The target was a rhodanese domain-containing protein from an Acidobacteriota bacterium. Its site combined several helices with the loops beside them, and a 64-residue minibinder lay across it using its first and third helices.

Target sequence: MPEIRQLSASEAAALIESDPTIERVDVRTEQEREIAAIAGFRLLDRKYHDQLRLLDRDTPIVFQCHHGIRSQHAAEYFRQQGFTTLYNLHGGIDAWSLVVDPSVPRY

Starting binder: QEEEMSPEEKMEILLKILENPTVETIKELKEKVKNNKKARKKLKSILEEISHLFGEEFKAEIEF

The two are predicted to dock like this:
């Protein structure tokens, strides 16, 4: 089984800049998204879950949540569904706020 | 020993919490996983990450 690659916040920013079409999944609650969000990430709900499962298995997907815990679980699920190019934002949006974009609030 | 929860069941737990992060949802999920040590650990890790969204009542619910 392919490995889920752990990305630092700076690595995730570089990856997204290099491939702006990469699938970007926010594995948080709506309440959390109202507090802070990384641009271009879409909140995972049942509709998006169903849409993601239809993508080609080699589609690159980056998962993020608050600290990287929920997003790791989501990435593991998609790996079990046969996806081969999976990334987890280590430290989540919290690390992103500290390292990449201080205008993103921490909570 | 414990049965491994299917990938679909694990995702359902996550989606339920993301969709409806309430004490009632958490109580329901704790009952569902009470006999599965790996599932309890997964649920606990998720609950700990979101604990800041809730008050004192929630903290009592993340103990297993």
């Amino acid at each position: 089984m392919p490995e889920i690659r752990q990305l630092s916040a700076s690595e995730a920013a570089a990856l997204i800049e290099s491939d702006p079409t990469i699938e970007r999944v926010d594995v948080r609650t709506e309440q959390e998204r109202e507090i802070a969000a990384i641009a271009g990430f879409r909140l995972l709900d049942r509709k998006y879950h169903d849409q993601l499962r239809l993508l080609d298995r080699d589609t690159p997907i980056v998962f993020q949540c608050h600290h990287g815990i929920r997003s790791q679980h989501a990435a593991e699920y998609f790996r079990q569904q046969g996806f081969t190019t999976l990334y987890n934002l280590h430290g989540g949006i919290d690390a992103w706020s500290l390292v990449v974009d201080p205008s993103v609030p921490r909570y | 020993q414990e049965e491994e929860m299917s990938p679909e069941e694990k995702m359902e737990i996550l989606l339920k919490i993301l969709e409806n992060p309430t004490v009632e949802t958490i109580k329901e999920l704790k009952e569902k996983v009470k006999n599965n040590k790996k599932a309890r650990k997964k649920l606990k890790s998720i609950l700990e990450e979101i604990s800041h969204l809730f008050g004192e009542e929630f903290k009592a619910e993340i103990e297993f």

Every structure and effect here came from comparing computer predictions, and none was measured. Each design was made from the best one so far, which we will call the parent, and all substitutions were in the binder.

We began with K16E+I50M+L53F. K16 grazed target R46, I50 rested on target R70, and L53 on target E32. The predicted effect was positive, and this became the parent. E16 and M50 kept the same partners, while F53 spread across target Q31, E32, I35 and Y107. The larger ring probably filled that patch better, though it was not tested alone.

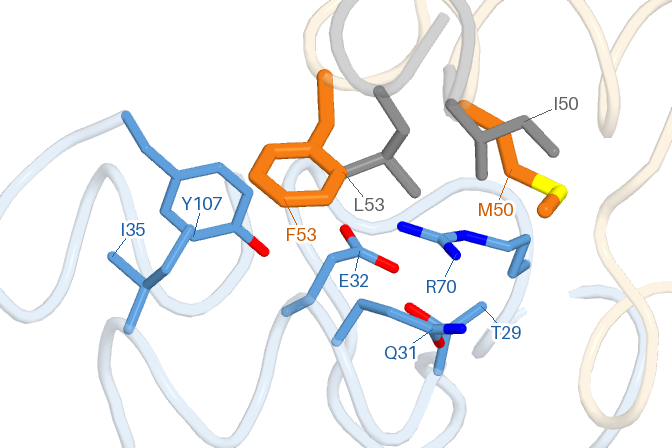
L53F and I50M near target E32, I35, R70 and Y107, with old side chains gray, new ones orange and target residues blue. Each close-up shows one of several predicted models, with close polar atoms joined by dashes; a bond that most other predictions lack is treated as absent in the text.

Next came P21V+I46W, changing a loop proline against target T29 and an isoleucine against target R70 and H73. The predicted effect was strongly negative. The binder could not be placed reliably; perhaps tryptophan was too bulky, or the loop needed proline's rigidity.

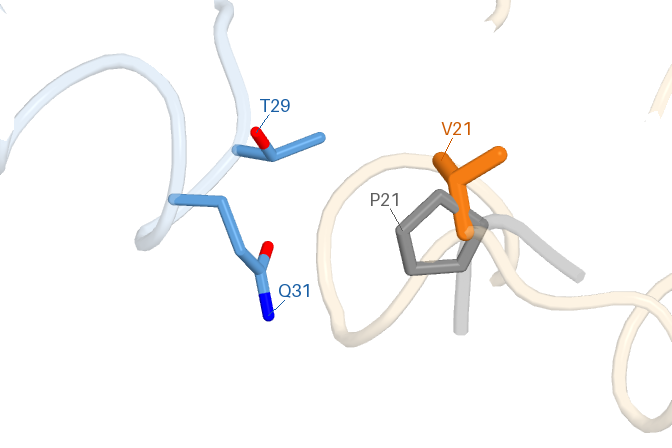
P21V beside target T29 and Q31.

In E3I+E4K+S45E+F54Y, the first two positions had no stable partner, S45 hydrogen-bonded to target H73, and F54 lay on target T29. With a positive predicted effect, all four were carried forward. I3 and K4 stayed unengaged, E45 kept the histidine bond, and Y54 added hydrogen bonds to target T29 and Q31. Tyrosine's hydroxyl plausibly helped by meeting polar groups without sacrificing packing.

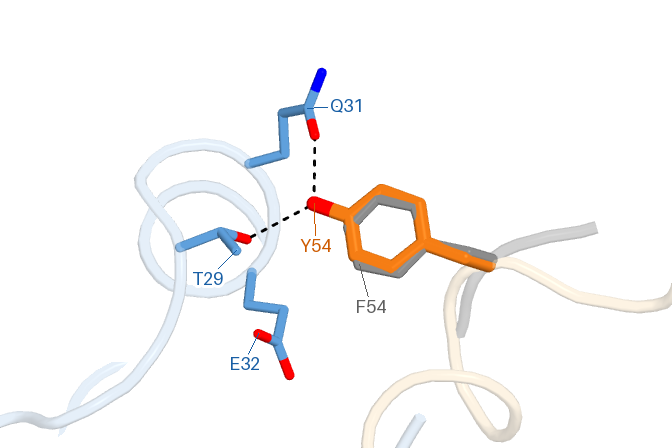
F54Y beside target T29, Q31 and E32.

M11V+L14Y+E16T+Y54N changed that tyrosine along with M11, on target H49 and Y77, L14, on target V27, R70 and A74, and E16, near target R46. Here the predicted effect was strongly negative. No dependable arrangement emerged, so disrupted packing under both helices was only a guess.

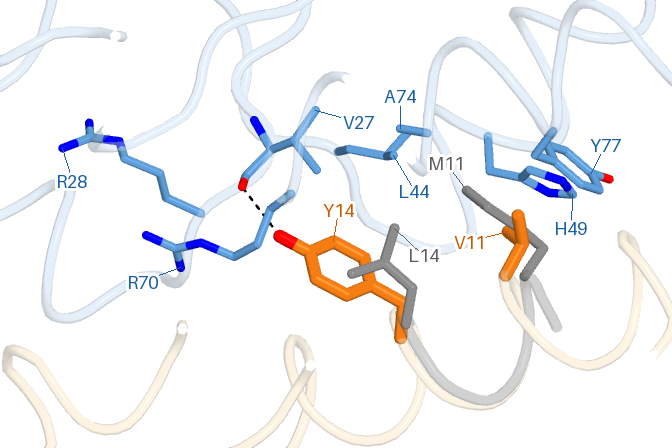
L14Y and M11V among target V27, H49, R70, A74 and Y77.

M11K+L14M+E49D revisited the same two hydrophobic positions and shortened E49. That glutamate nestled against target H66, hydrogen-bonded to the target backbone from H67 through R70, and formed a salt bridge with R70. The result was a large negative predicted effect, with no trustworthy placement. A charge in the hydrophobic patch, a shorter acid, or both could have been responsible.

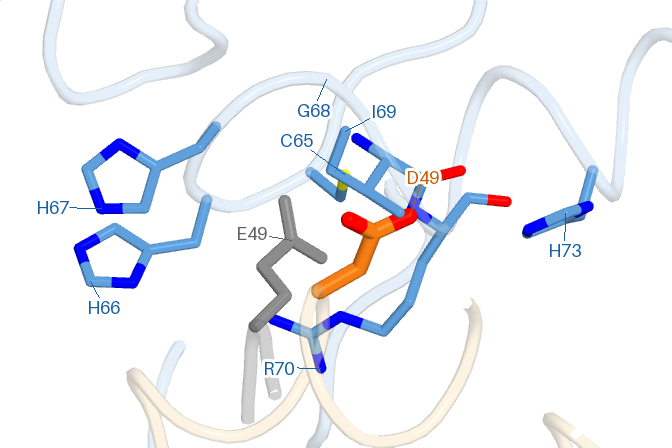
E49D laid onto the parent's pose, beside target C65 through R70.

E49D+F53I paired that shortening with a change to the ring on target Q31, E32, I35 and Y107. The predicted effect was negative. I53 kept those partners, and D49 kept the salt bridge, but its backbone bonding shrank to target H67. Aspartate is one carbon shorter than glutamate and probably could not reach as deeply into the loop, although losing the ring may also have mattered.

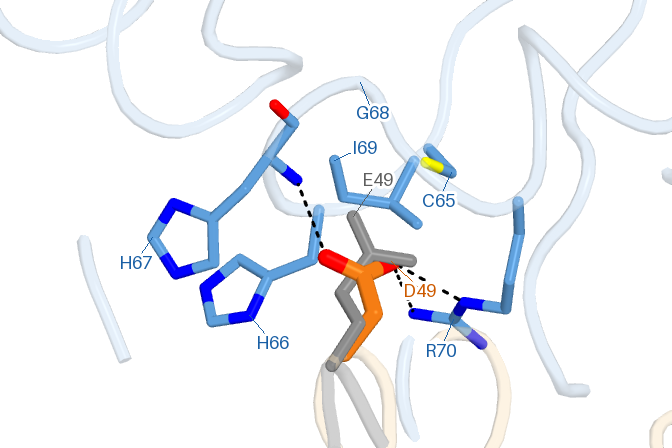
E49D beside target H67, G68, I69 and R70.

With M11E+L14I+E49R, the charge facing that loop was reversed, and the residues against target Y77 and V27 changed again. The predicted effect proved strongly negative. There was no reliable complex to inspect, but arginine cannot accept hydrogen bonds from backbone amides as a carboxylate does.

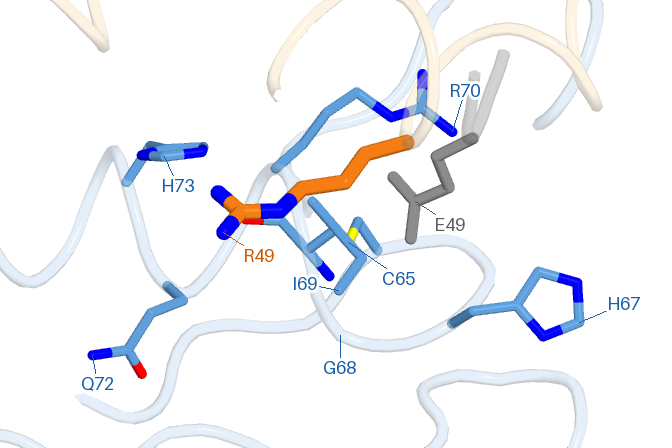
E49R laid onto the parent's pose, near target H67, I69, R70 and H73.

P7T+K42Q+E49R+H52L put the same reversal in different company. P7 had touched target Y77 and Q80, K42 target H73 and, through a salt bridge, E76, and H52 target H67. Again the predicted effect was strongly negative. T7 hydrogen-bonded to target Q80, Q42 and L52 disengaged, and R49 touched only target I69. Losing the glutamate's bonds was a likely contributor.

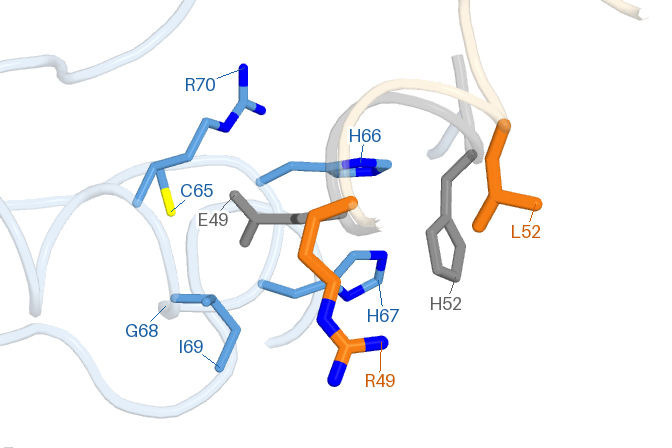
E49R and H52L beside target C65 through R70.

Then came K42M+H52K, replacing the lysine on target H73 and E76 and the histidine on target H67. The predicted effect was positive, giving a new parent. M42 still lay against target H73 and K52 against target H67, while the salt bridge disappeared and binder I46 left H73. These contacts did not explain the gain.

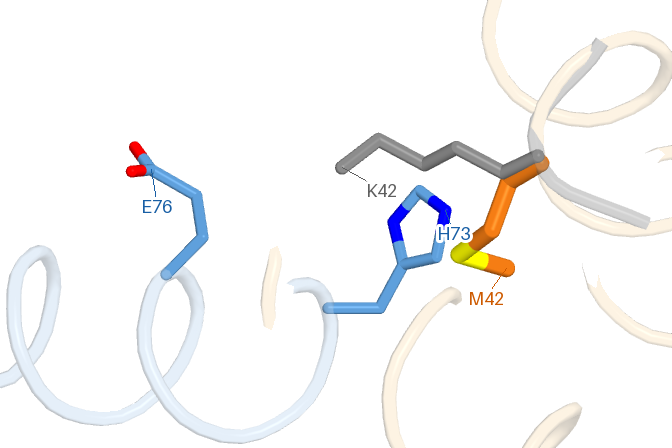
K42M beside target H73 and E76.

In L15H+I17L+E19D+P21V, L15 had rested on target L44 and H49, E19 had paired with target R46, and P21 and, faintly, I17 had met target T29. This had a negative predicted effect. H15 gained a hydrogen bond to target H49 and D19 kept the salt bridge, but V21, like L17, only brushed T29. A polar residue in leucine's place, or the missing proline, may have outweighed the new bond.

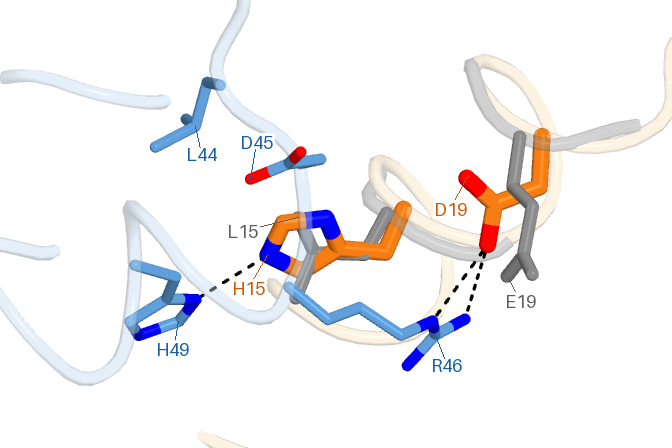
L15H and E19D near target L44, R46 and H49.

P7A+E49K replaced the proline on target Y77 and Q80 and the glutamate bonded to the target loop. Its predicted effect was strongly negative. A7 retained only target Q80, and K49 only target I69. Like arginine, lysine presumably suited neither the backbone amides nor the positive charge of target R70.

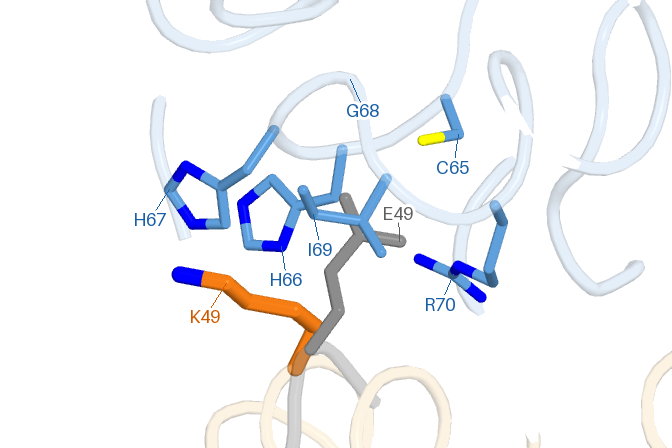
E49K beside target C65 through R70.

M11N+P21T+K52N put small polar residues at positions touching target H49 and Y77, T29, and H67, respectively. A large negative predicted effect followed. None of the new residues held a consistent contact, suggesting that they could not replace the packing at these separate points.

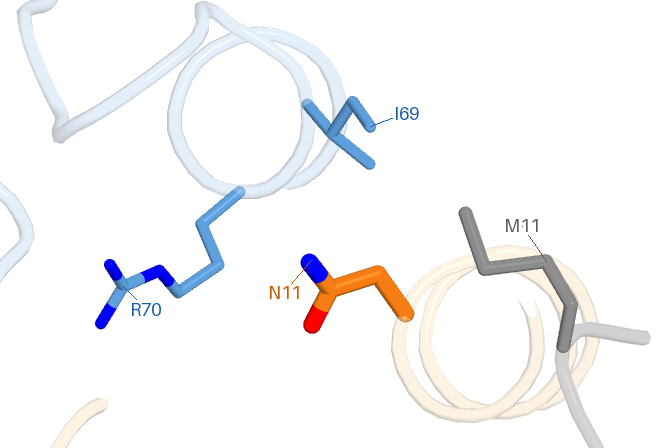
M11N near target I69 and R70, with the old binder laid onto the new pose.

M11Y+E19Q+M42Y changed the methionine on target H49 and Y77, a salt-bridge partner of target R46, and the methionine on target H73. The predicted effect was strongly negative. Each new residue made a hydrogen bond, and Y11 also reached target L44, A74 and F78. However, binder L14 lost target V27 and A74, and binder L15 lost target H49. The ring at position 11 may have propped its helix away from the surface.

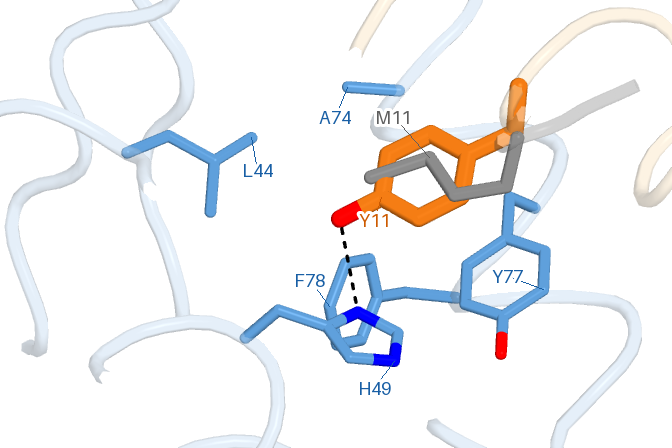
M11Y among target L44, H49, A74, Y77 and F78.

E8S+E12Q removed two charges, one skimming target R53, Y77 and Q81, the other paired with target R46. The predicted effect was essentially neutral, so the parent stayed. S8 remained peripheral and Q12 hydrogen-bonded to target R46, apparently an adequate replacement for the salt bridge.

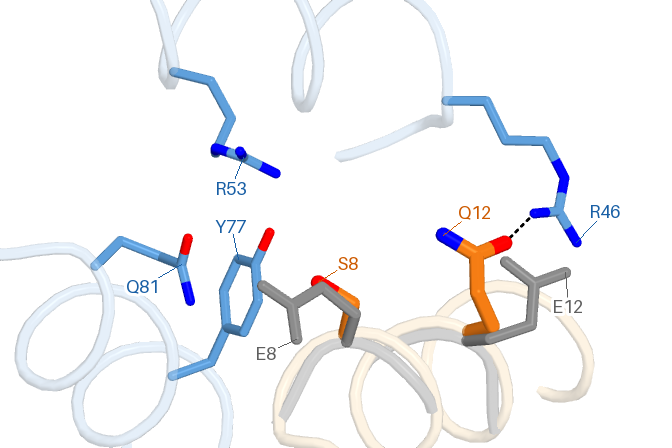
E8S and E12Q near target R46, R53, Y77 and Q81.

E19D+E45T+E49G+F53I altered the acids facing target R46, H73 and the H67 loop, plus the ring over target I35. The predicted effect came out strongly negative. D19 lost its partner, T45 and G49 scarcely reached the target, and I53 and binder Y54 both lost target Q31. Glycine offered the loop no side chain, probably one of several costs.

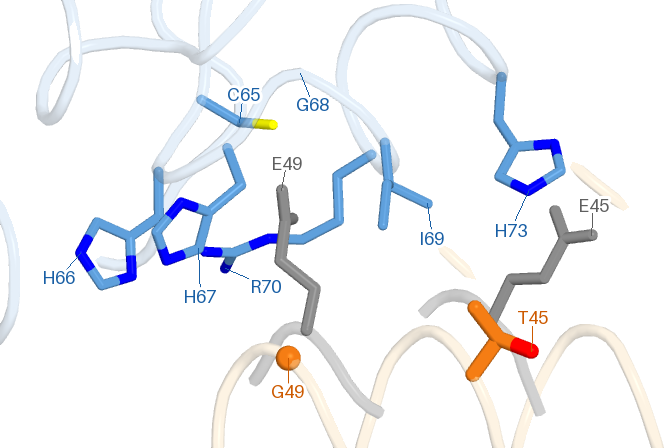
E49G and E45T near target H66, I69, R70 and H73.

In P7F+L18Q, the proline had sat on target Y77 and Q80, and the leucine on target V27 and R28. The pair's predicted effect was negative. F7 kept the same neighbors, but Q18 shifted to target L43 and D45, and binder L14 also lost V27. Uncovering that hydrophobic valine was a plausible cause.

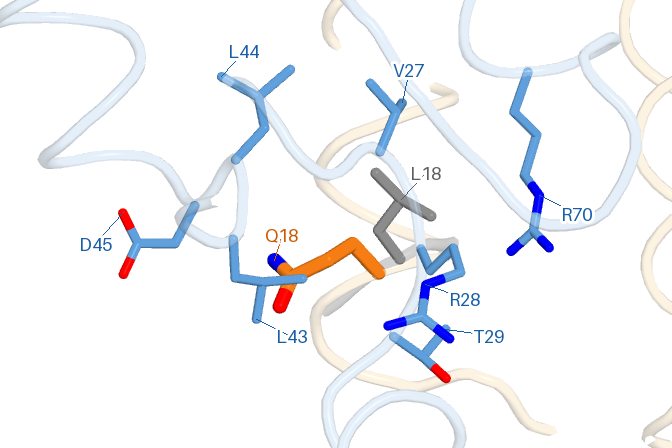
L18Q among target V27, R28, L43 and D45.

M11L+E12Q+E45Y changed the residues against target H49 and Y77, R46, and H73. This too gave a negative predicted effect. L11 kept its partners and Q12 hydrogen-bonded to target R46, but Y45 lost the bond to target H73, and binder L15 left target H49. Since E12Q had seemed tolerable earlier, suspicion fell on the other two.

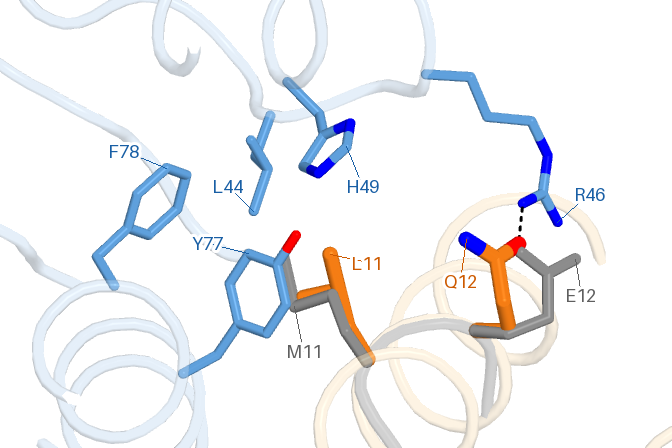
M11L and E12Q near target R46, H49 and Y77.

E12Q+M42Y+E45S+F53L involved a partner of target R46, two partners of target H73, and the ring spanning target Q31, E32, I35 and Y107. The predicted effect was negative. Y42 and S45 held on to H73, but Q12 only grazed R46, and L53 lost Q31 and Y107. Leucine's smaller reach may have contributed.

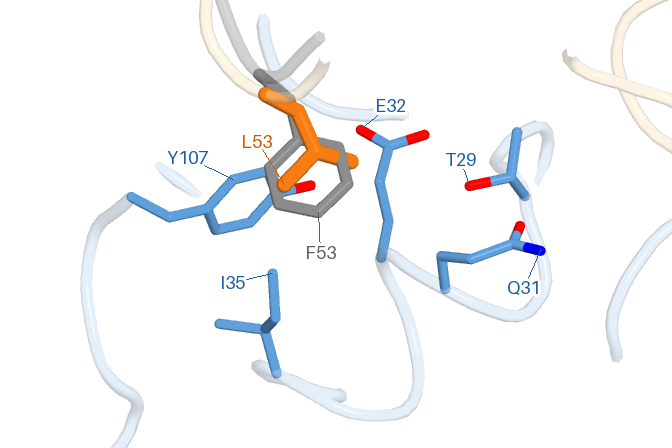
F53L beside target Q31, E32, I35 and Y107.

P7R+E8R+E49P replaced the proline on target Y77 and Q80, the glutamate near target R53, and the glutamate in the target loop. The predicted effect was strongly negative. R7 kept only target Q80, R8 brought its positive charge close to target R53, and P49 hardly met target I69. Proline removed the carboxylate and probably strained the helix as well.

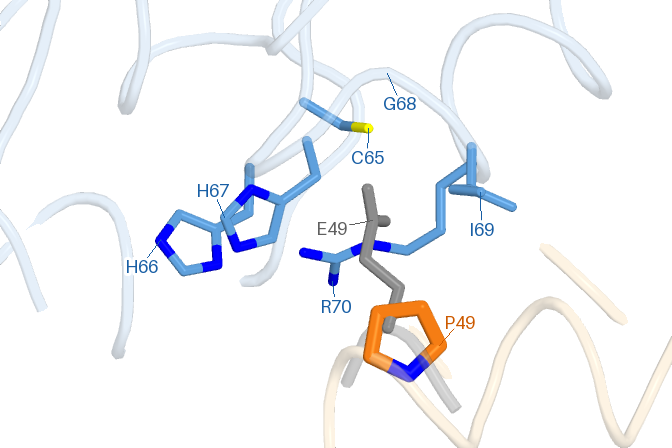
E49P beside target C65 through R70.

The best design overall was therefore the one that accumulated K16E+I50M+L53F, E3I+E4K+S45E+F54Y and K42M+H52K. Relative to the start, their combined predicted effect was strongly positive, and the interface was modelled with confidence.

Final binder: QEIKMSPEEKMEILLEILENPTVETIKELKEKVKNNKKARKMLKEILEEMSKFYGEEFKAEIEF

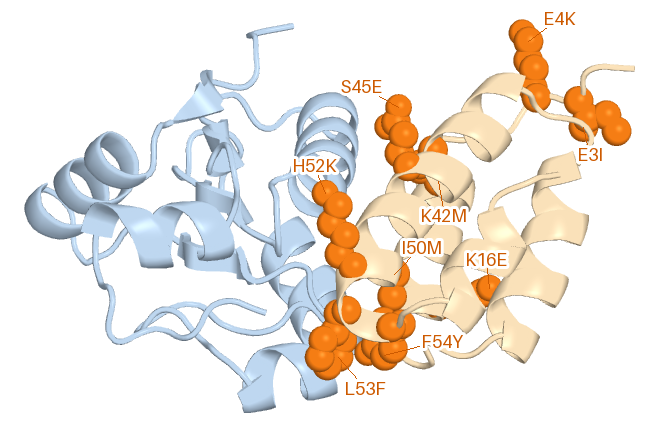
The final complex, with the target pale blue, the binder pale orange and side chains that differ from the start as orange spheres.

So what did this target want from a binder? Substitutions always came in groups, so the lessons for single positions remain inferences. Most consistently, the predictions favored glutamate at binder position 49, long enough to reach the target backbone from H67 through R70 and charged to pair with R70. Further along that helix, they favored phenylalanine at 53 over target I35 and Y107, and tyrosine at 54 bonding to target T29 and Q31. Binder M42 and a hydrogen-bonding residue at 45 served target H73, while binder I46 and M50 covered target R70.

On the binder's first helix, the predictions favored flexible M11 and leucines at 14, 15 and 18, flanked by prolines at 7 and 21, with acids facing target R46, though glutamine seemed acceptable at 12. They argued against replacing E49, shrinking F53, or putting polar or bulky residues into that hydrophobic face, even when doing so added a hydrogen bond.